User: What stands out on this target is a tryptophan with binder side chains gathered around it. The target is a lipocalin-like domain-containing protein from Rufibacter, and the binder is a 91-residue minibinder.
Target: MKNKLLILLLMFLSFSCFDKEDAPTMLPEGTYTGIFMRSSPTADYTSANVTLTLEGNSFSGTSDTRKYPAIGKGTYKVEGDEITFDDQSFWTAEFDWSLILDGTFSISTANNQVILTKKRGDMIDVYRLTRQEEKL
Starting binder: DDKRRRFVKFVKEESREHSRMFRKQVRRLMDARKVPPKRRRKIRRIMQILIEILQRIVQRLSKRNITQEEFLQILNRLVRIIFDFLARLIQ

Here is the predicted structure of the unmutated complex.
Amino acid sequence: MKNKLLILLLMFLSFSCFDKEDAPTMLPEGTYTGIFMRSSPTADYTSANVTLTLEGNSFSGTSDTRKYPAIGKGTYKVEGDEITFDDQSFWTAEFDWSLILDGTFSISTANNQVILTKKRGDMIDVYRLTRQEEKL
Amino acid sequence: DDKRRRFVKFVKEESREHSRMFRKQVRRLMDARKVPPKRRRKIRRIMQILIEILQRIVQRLSKRNITQEEFLQILNRLVRIIFDFLARLIQ
């Protein structure tokens, strides 16, 4: 009798943990730090240090560089090798709206980093992120 | 002309994205200012007119010999102008 309750609990946890294809998640929840950079064949850009927190269905983040990029808060969804951000912050027109973390990025990994890439014509926006260890 | 085709594609994609964001930010401004439903409908009509004006300007810019970065800077300025106009109406 007690074993059946334990089995149901384990099945519930497994079902909840493995929803939607639990291939090792390309983008597990947590706090990420790293660098944002836009690149272009005709212009030079600097990098910015960023923080991005993913928790549940929600994201939030910051940048150490004013208005570059513009990271706010909202929801996100991972589907295959893509992540789609739905920004829910209010942005005045003093921000460059093409620099808002919003919309669909490709996910890849390299050297223990998560790389989010969005092509904008010949420009490429890249977030290169390292997940911070959660102490426990 | 492959370079021209890529530029026109870029213009269309960025215009679509900025129009989507513009609608989003106008809605959020109306929410923040607690605009009543009747005024929201009026503001949405004005918003649609502004987007159509933006699209006409963008169409003309797509024929110019400018870079993608130059287009994006102009687009950001145009969006600022129409948003600031609408924001004054919403207050």
How does this first template hold the tryptophan, and how far can the answers be trusted?

Model: The target's W97 meets M21, F22 and Q25 on the binder's helix 1, and V79 and F83 on its helix 3. Acidic target residues lie nearby, and the binder answers them with basic ones: R6 pairs with D122, K24 with D86 and D102, R28 with D87. Structures and outcomes alike come from a prediction model, and no experiment has tested them. A mutant becomes the template only if it is predicted to do better.

User: May I ask whether Q to E at position 25 with L to A at position 29, both on helix 1, is predicted to bind less or more avidly than the template?

Model: Less avidly, by a large predicted margin, so the template stays. Q25 hydrogen-bonds to the backbone of the target's W91 and touches W91 and W97; E25 keeps only W97. L29 rests on F90, which the small A29 scarcely reaches. Lost contact is a likely reason, but the two changes can't be separated.

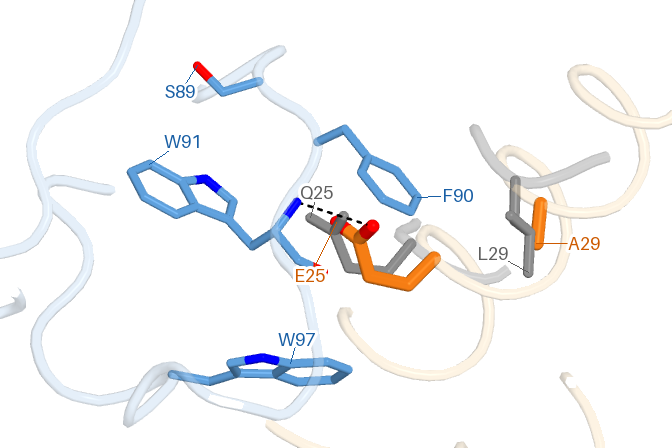
Q to E at position 25 and L to A at position 29, near target residues S89, F90, W91 and W97, with old side chains gray, new ones orange and the target's residues blue. Each close-up shows one of several predicted models, with close polar atoms joined by dashes; the description keeps to bonds found in a majority of the models.

User: Does changing L to E at position 72 and F to L at position 83, both on helix 3, improve predicted binding?

Model: No, it makes predicted binding much worse, and the template stands. L72 sits against the target's S98 and M123. E72 hydrogen-bonds to S98 but brings its negative charge close to D96. L83 still reaches A93 and W97 but loses F90. The binder's R6 and R28 also lose their salt bridges. Repulsion between E72 and D96 may contribute, alongside the smaller side chain at 83.

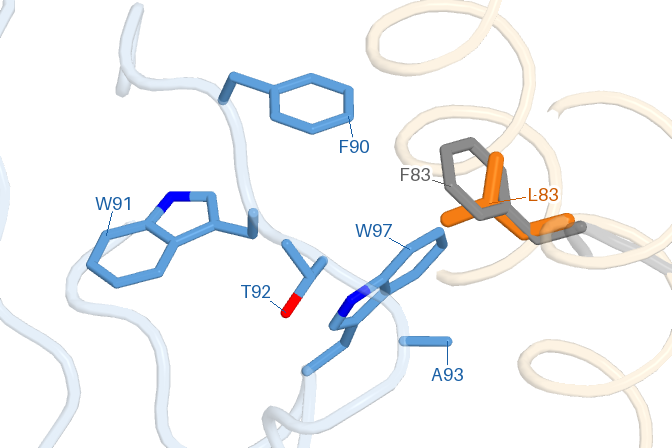
F to L at position 83, with target residues F90, W91, T92, A93 and W97.

User: What happens to binding with E to G at position 17 on helix 1 and L to V at position 72?

Model: It likely goes down, plainly though not drastically, so neither change is kept. Position 17 has no steady target contact before or after. V72 is shorter than L72 and only grazes S98 and M123. That lost nonpolar contact is a plausible cause, but glycine can also loosen a helix, so the blame stays shared.

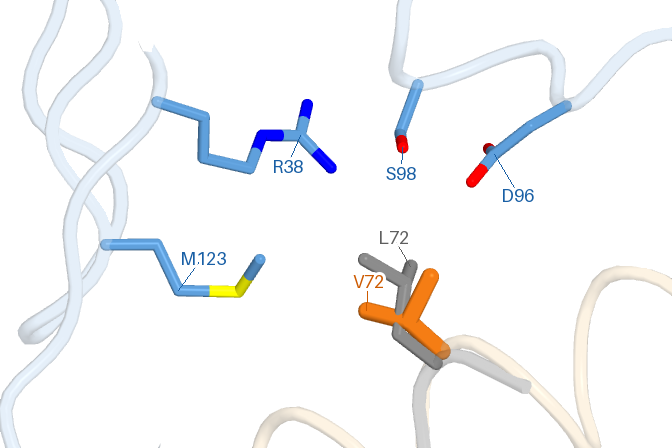
L to V at position 72, with target residues R38, D96, S98 and M123.

User: Does the mutant with F to Y at position 22, L to I at position 29 and V to D at position 79 leave the binding affinity intact?

Model: Yes, predicted affinity is about the same, and the template is retained. Y22 and D79 still touch the target's W97, as F22 and V79 do, and I29 still covers F90. The main contacts survive, which may be why little shifts. An acid against a tryptophan looks unpromising, yet no clear penalty appears in this combination.

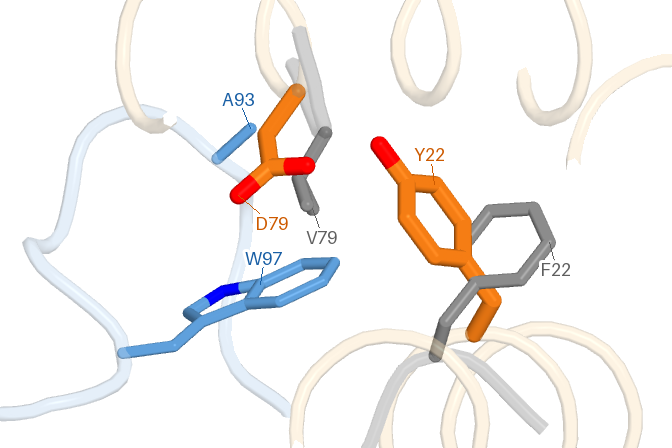
V to D at position 79 and F to Y at position 22, with target residues A93 and W97.

User: Would H to M at position 18 on helix 1, with E to P at position 69 on helix 3, be predicted to bind less or more avidly?

Model: More avidly, by a plain predicted margin, so M18 and P69 both join the template. H18 touches the target's S98, while M18 lies against W97. E69 touches A43; P69 keeps that contact and adds M123. Both changes put nonpolar surface against nonpolar target side chains, a reasonable explanation for the pair, though not for either alone.

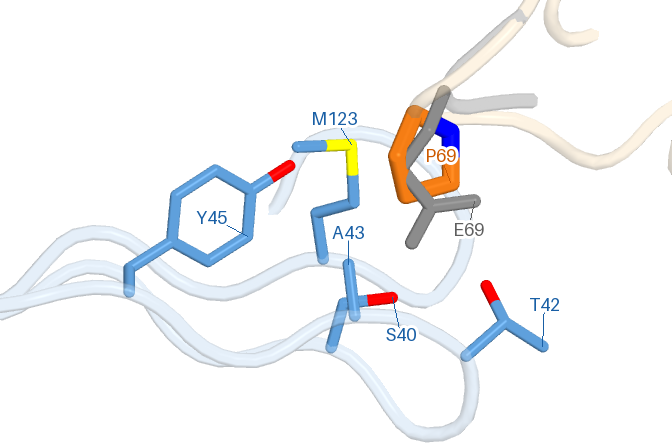
E to P at position 69, with target residues S40, T42, A43, Y45 and M123.

User: Does R to Y at position 6 with M to L at position 18 improve predicted binding over the new template?

Model: No, it makes predicted binding worse, and the template keeps R6 and M18. Y6 actually gains contacts, touching the target's G121 and D122 and hydrogen-bonding to both, where R6 hardly meets D122 in this template. L18 stays on W97. The contacts don't explain the drop; losing a positive charge near D122 is one possibility.

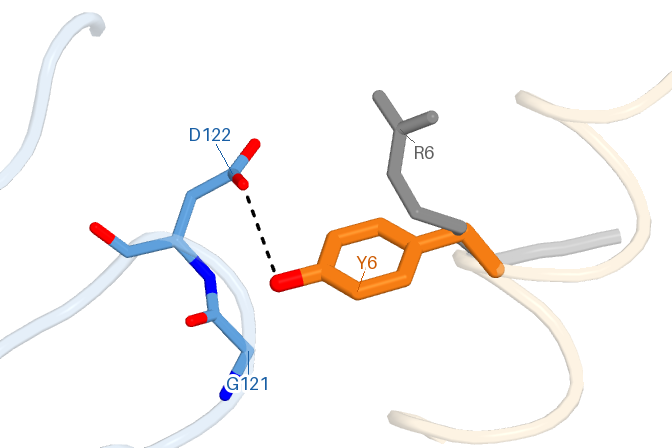
R to Y at position 6, with target residues G121 and D122.

User: What happens to binding when M becomes K at position 21 and K becomes R at position 24, both on helix 1?

Model: It likely goes up, by a plain margin, and both changes are carried forward. K21 keeps M21's contact with the target's W97 but gives up I100. R24 pairs with D86 and D102, where K24 pairs with D86 alone, and still hydrogen-bonds to the backbone of D87. Extra positive charge beside these acids plausibly helps, though the changes are tested only together.

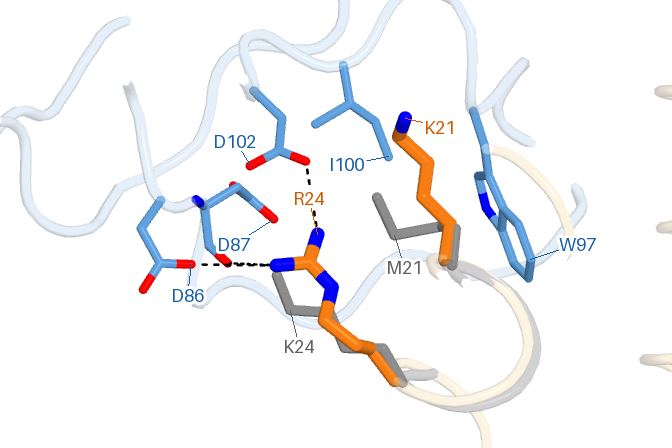
M to K at position 21 and K to R at position 24, with target residues D86, D87, W97, I100 and D102.

User: Does the template's affinity stay intact with A to M at position 32 on helix 1, and N to V at position 76 and R to H at position 80 on helix 3?

Model: No, predicted affinity increases plainly, and the template takes all three. A32 has no steady target contact, while M32 covers F90. V76 stays against D96, as N76 does. R80 touches A93; H80 touches A93 and W97 and hydrogen-bonds to the backbone of A93 and F95. Added contact is the likely theme, without singling out one change.

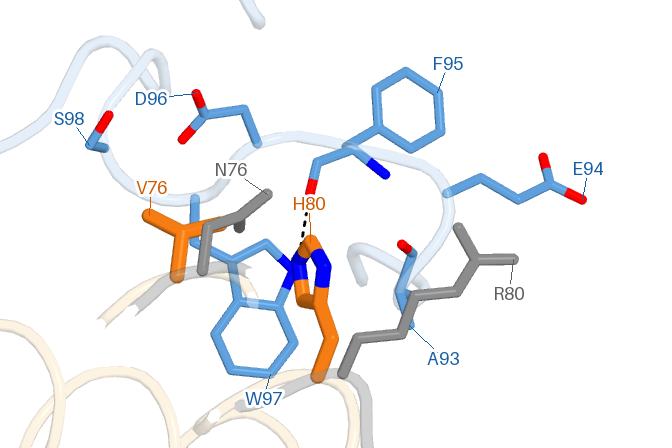
R to H at position 80 and N to V at position 76, with target residues A93, E94, F95, D96, W97 and S98.

User: And R to T at position 24, Q to E at position 68 and H to L at position 80: is that mutant predicted to bind less or more avidly?

Model: About equally avidly, so the template is unchanged. T24 loses the salt bridge with the target's D86 and the bond to D87. E68 keeps its place by G121 and D122 and adds M123, despite a like charge near D122. L80 loses its hydrogen bonds but stays on A93 and W97. Gains and losses may offset each other, so none of these polar contacts looks decisive here.

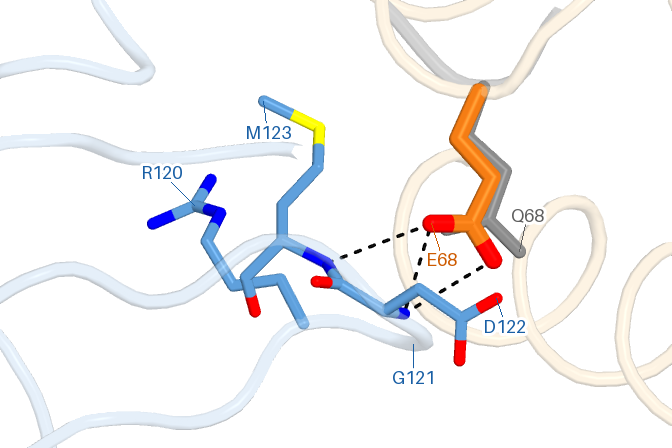
Q to E at position 68, with target residues R120, G121, D122 and M123.

User: Does putting Y for F at position 10, K for E at position 17 and D for Q at position 25, all on helix 1, improve predicted binding?

Model: No, it makes predicted binding far worse, and the template holds. In the template, F10 rests on the target's R120, G121 and M123, E17 sits near D102 with like charge, and Q25 touches F90, W91 and W97 and bonds to W91's backbone. The model doesn't settle on a reliable placement for this mutant, so its new contacts can't be read. D25 is shorter than Q25 and charged, a possible factor among three.

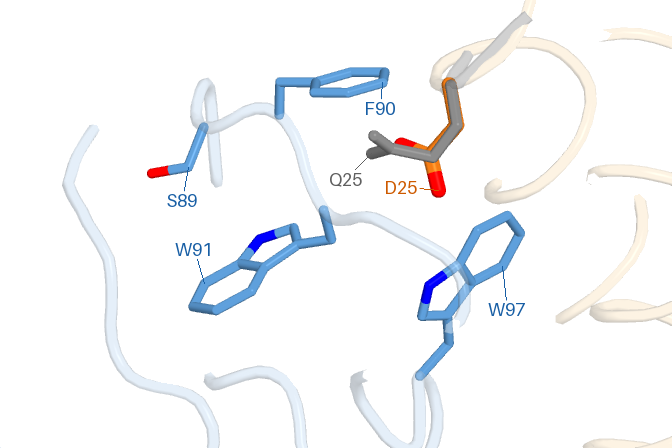
Q to D at position 25, laid onto the earlier design's pose, with target residues S89, F90, W91 and W97.

User: What happens with E to R at position 17 and Q to R at position 55, the latter on helix 2?

Model: Binding likely stays put, and the template is kept. E17 lies near the target's D102, an unfavorable pairing of negatives; R17 lies near R120, an unfavorable pairing of positives. Trading one mild repulsion for another would fit a flat result. Position 55 has no steady target contact either way.

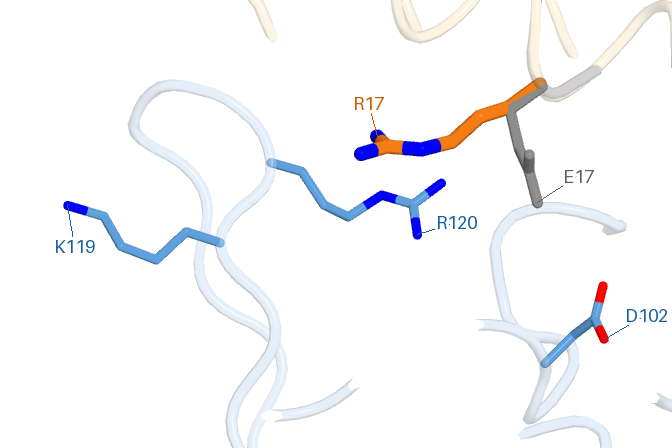
E to R at position 17, with target residues D102, K119 and R120.

User: Does affinity survive K to I at position 21, R to N at position 24 and D to E at position 84 on helix 3?

Model: Yes, predicted affinity is roughly intact, with no reason to replace the template. I21 stays on the target's W97 but loses I100 and the salt bridge with D102. N24 loses D86 and D87. E84 gains contact with A93, which D84 scarcely meets. The lost charge pairs seem affordable in this combination, perhaps because W97 stays covered.

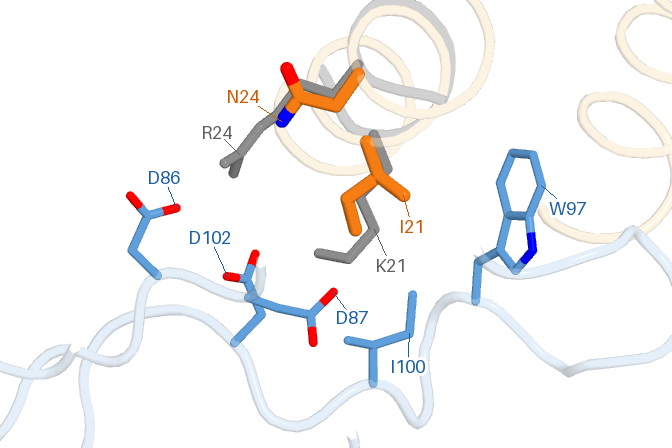
K to I at position 21 and R to N at position 24, with target residues D86, D87, W97, I100 and D102.

User: Is K to F at position 21 with H to R at position 80 predicted to bind less or more avidly than the template?

Model: Less avidly, by a plain predicted margin, so K21 and H80 remain. F21 touches the target's W91, W97 and I100 but gives up the salt bridge with D102. R80 keeps A93 and loses W97 and the backbone hydrogen bonds. More aromatic contact at 21 doesn't rescue the pair; phenylalanine's bulk may be awkward there, but position 80 could equally be responsible.

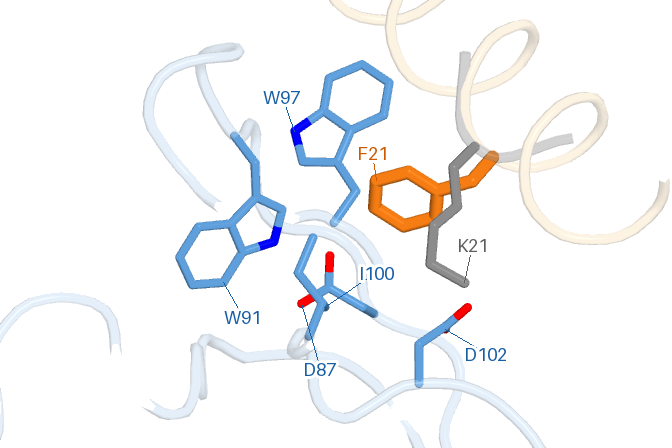
K to F at position 21, with target residues D87, W91, W97, I100 and D102.

User: Does M to A at position 18 with L to F at position 29 improve predicted binding?

Model: No, it makes predicted binding worse, and the template stays put. A18 still meets the target's W97 but loses S98, while F29 remains on F90. Elsewhere E17 gains a salt bridge with R120, yet F22 loses W97 and Q25 loses W91. Alanine's small size probably leaves W97 less well covered, though F29 may also disturb the fit.

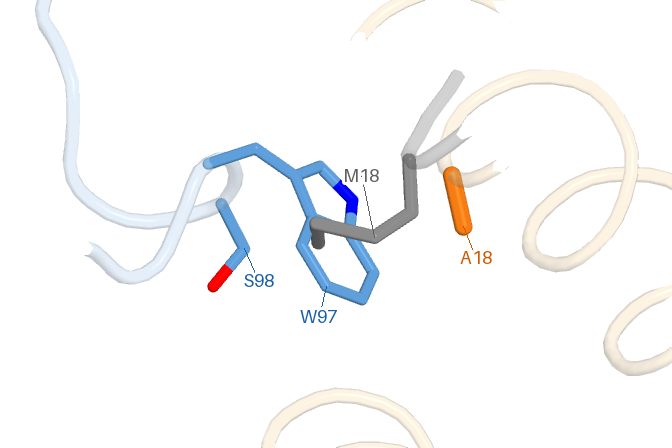
M to A at position 18, with target residues W97 and S98.

User: What happens to binding with R to I at position 24 and L to Y at position 72?

Model: It likely goes down, and by a lot, so neither change is adopted. I24 loses the target's D86 and D87. Y72 keeps S98 and M123 and adds a hydrogen bond to R120. On contacts alone the size of the drop is unexplained; tyrosine may simply be too large for leucine's place.

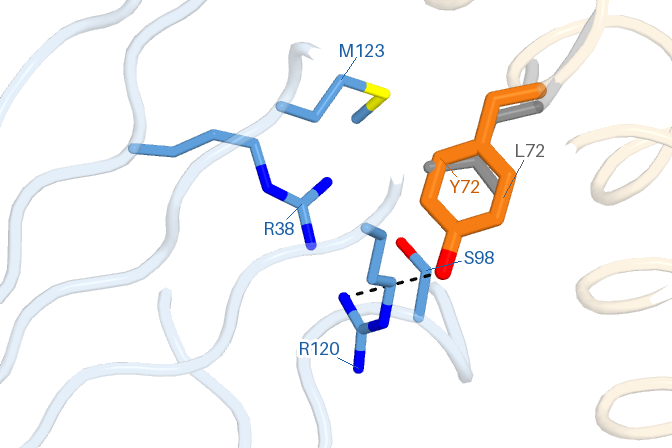
L to Y at position 72, with target residues R38, S98, R120 and M123.

User: Does the binder keep its affinity with R to L at position 6, P to F at position 69 and F to L at position 83?

Model: No, predicted affinity drops sharply, and the template is untouched. L6 loses the salt bridge with the target's D122. F69 still covers A43 and M123 and adds Y45. L83 exchanges F90 for A93 while holding W97. The lost charge pair and the smaller side chain at 83 are both plausible contributors, and the gain at 69 doesn't make up for them.

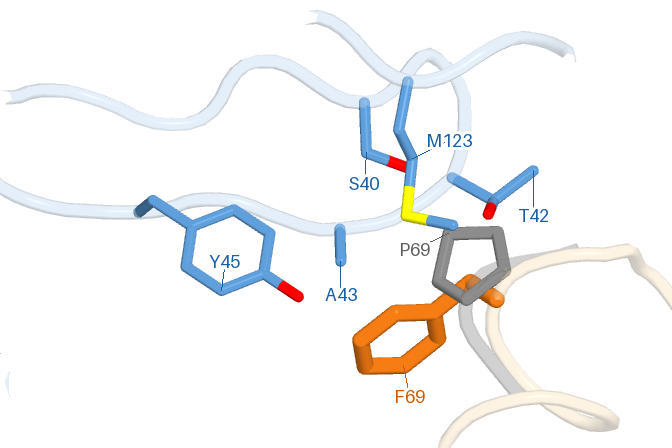
P to F at position 69, with target residues S40, T42, A43, Y45 and M123.

User: How about Q to L at position 25, Q to V at position 68 and V to F at position 79: less or more avid binding?

Model: Less avid, by a large predicted margin, and the template stands. L25 keeps the target's W97 but loses F90, W91 and the backbone hydrogen bond. V68 gives up G121 and D122 for M123. F79 stays on W97. Losing polar partners at 25 and 68 is a likely part of it, with F79's added bulk another candidate.

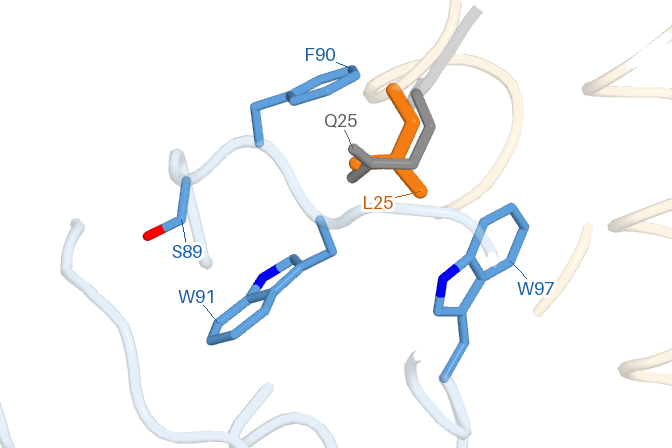
Q to L at position 25, with target residues S89, F90, W91 and W97.

User: Which sequence is the overall best, and how does it compare with the start?

Model: It is the template carrying M18, K21, R24, M32, P69, V76 and H80, predicted to bind far better than the starting binder.
Final binder: DDKRRRFVKFVKEESREMSRKFRRQVRRLMDMRKVPPKRRRKIRRIMQILIEILQRIVQRLSKRNITQPEFLQILVRLVHIIFDFLARLIQ

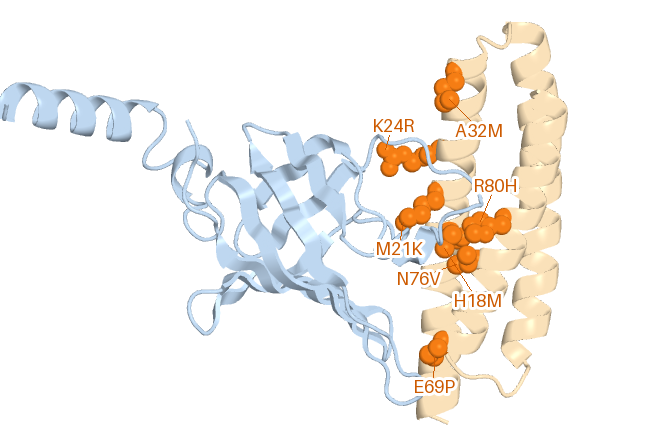
The whole final complex, with the target pale blue, the binder pale orange and the side chains that differ from the start shown as orange spheres.

User: So what does this target want from a binder?

Model: The predictions favor two helices closing around W97, with nonpolar side chains at the center and positive charge toward the acidic rim. Position 25 favors glutamine, which can touch the aromatics and bond to W91's backbone; E, D and L there all appear in mutants that fall far behind. Position 72 favors leucine against S98 and M123, since V, E and Y all come with losses. Position 18 favors methionine over leucine or alanine, and position 83 favors phenylalanine over leucine. Position 29 needs a nonpolar side chain for F90: isoleucine appears in a neutral mutant, alanine and phenylalanine in losing ones.

At the rim, arginine at position 6 suits D122, and its replacements come only with losses. K21 and R24 arrive together in a gain, but neither charge looks essential, because I21 and N24 together cost little. M32, V76 and H80 also arrive as a group, and L80 appears in a neutral mutant. Proline at 69 is favored alongside M18, while F69 appears only in a losing mutant.

What to avoid is an acid at 25 or 72, a shortened side chain at 18 or 72, and the assumption that more contacts mean tighter binding: Y6, F21 and Y72 all gain some in mutants predicted to be worse. Most changes were tested in company, so these are leanings about each position, not proofs.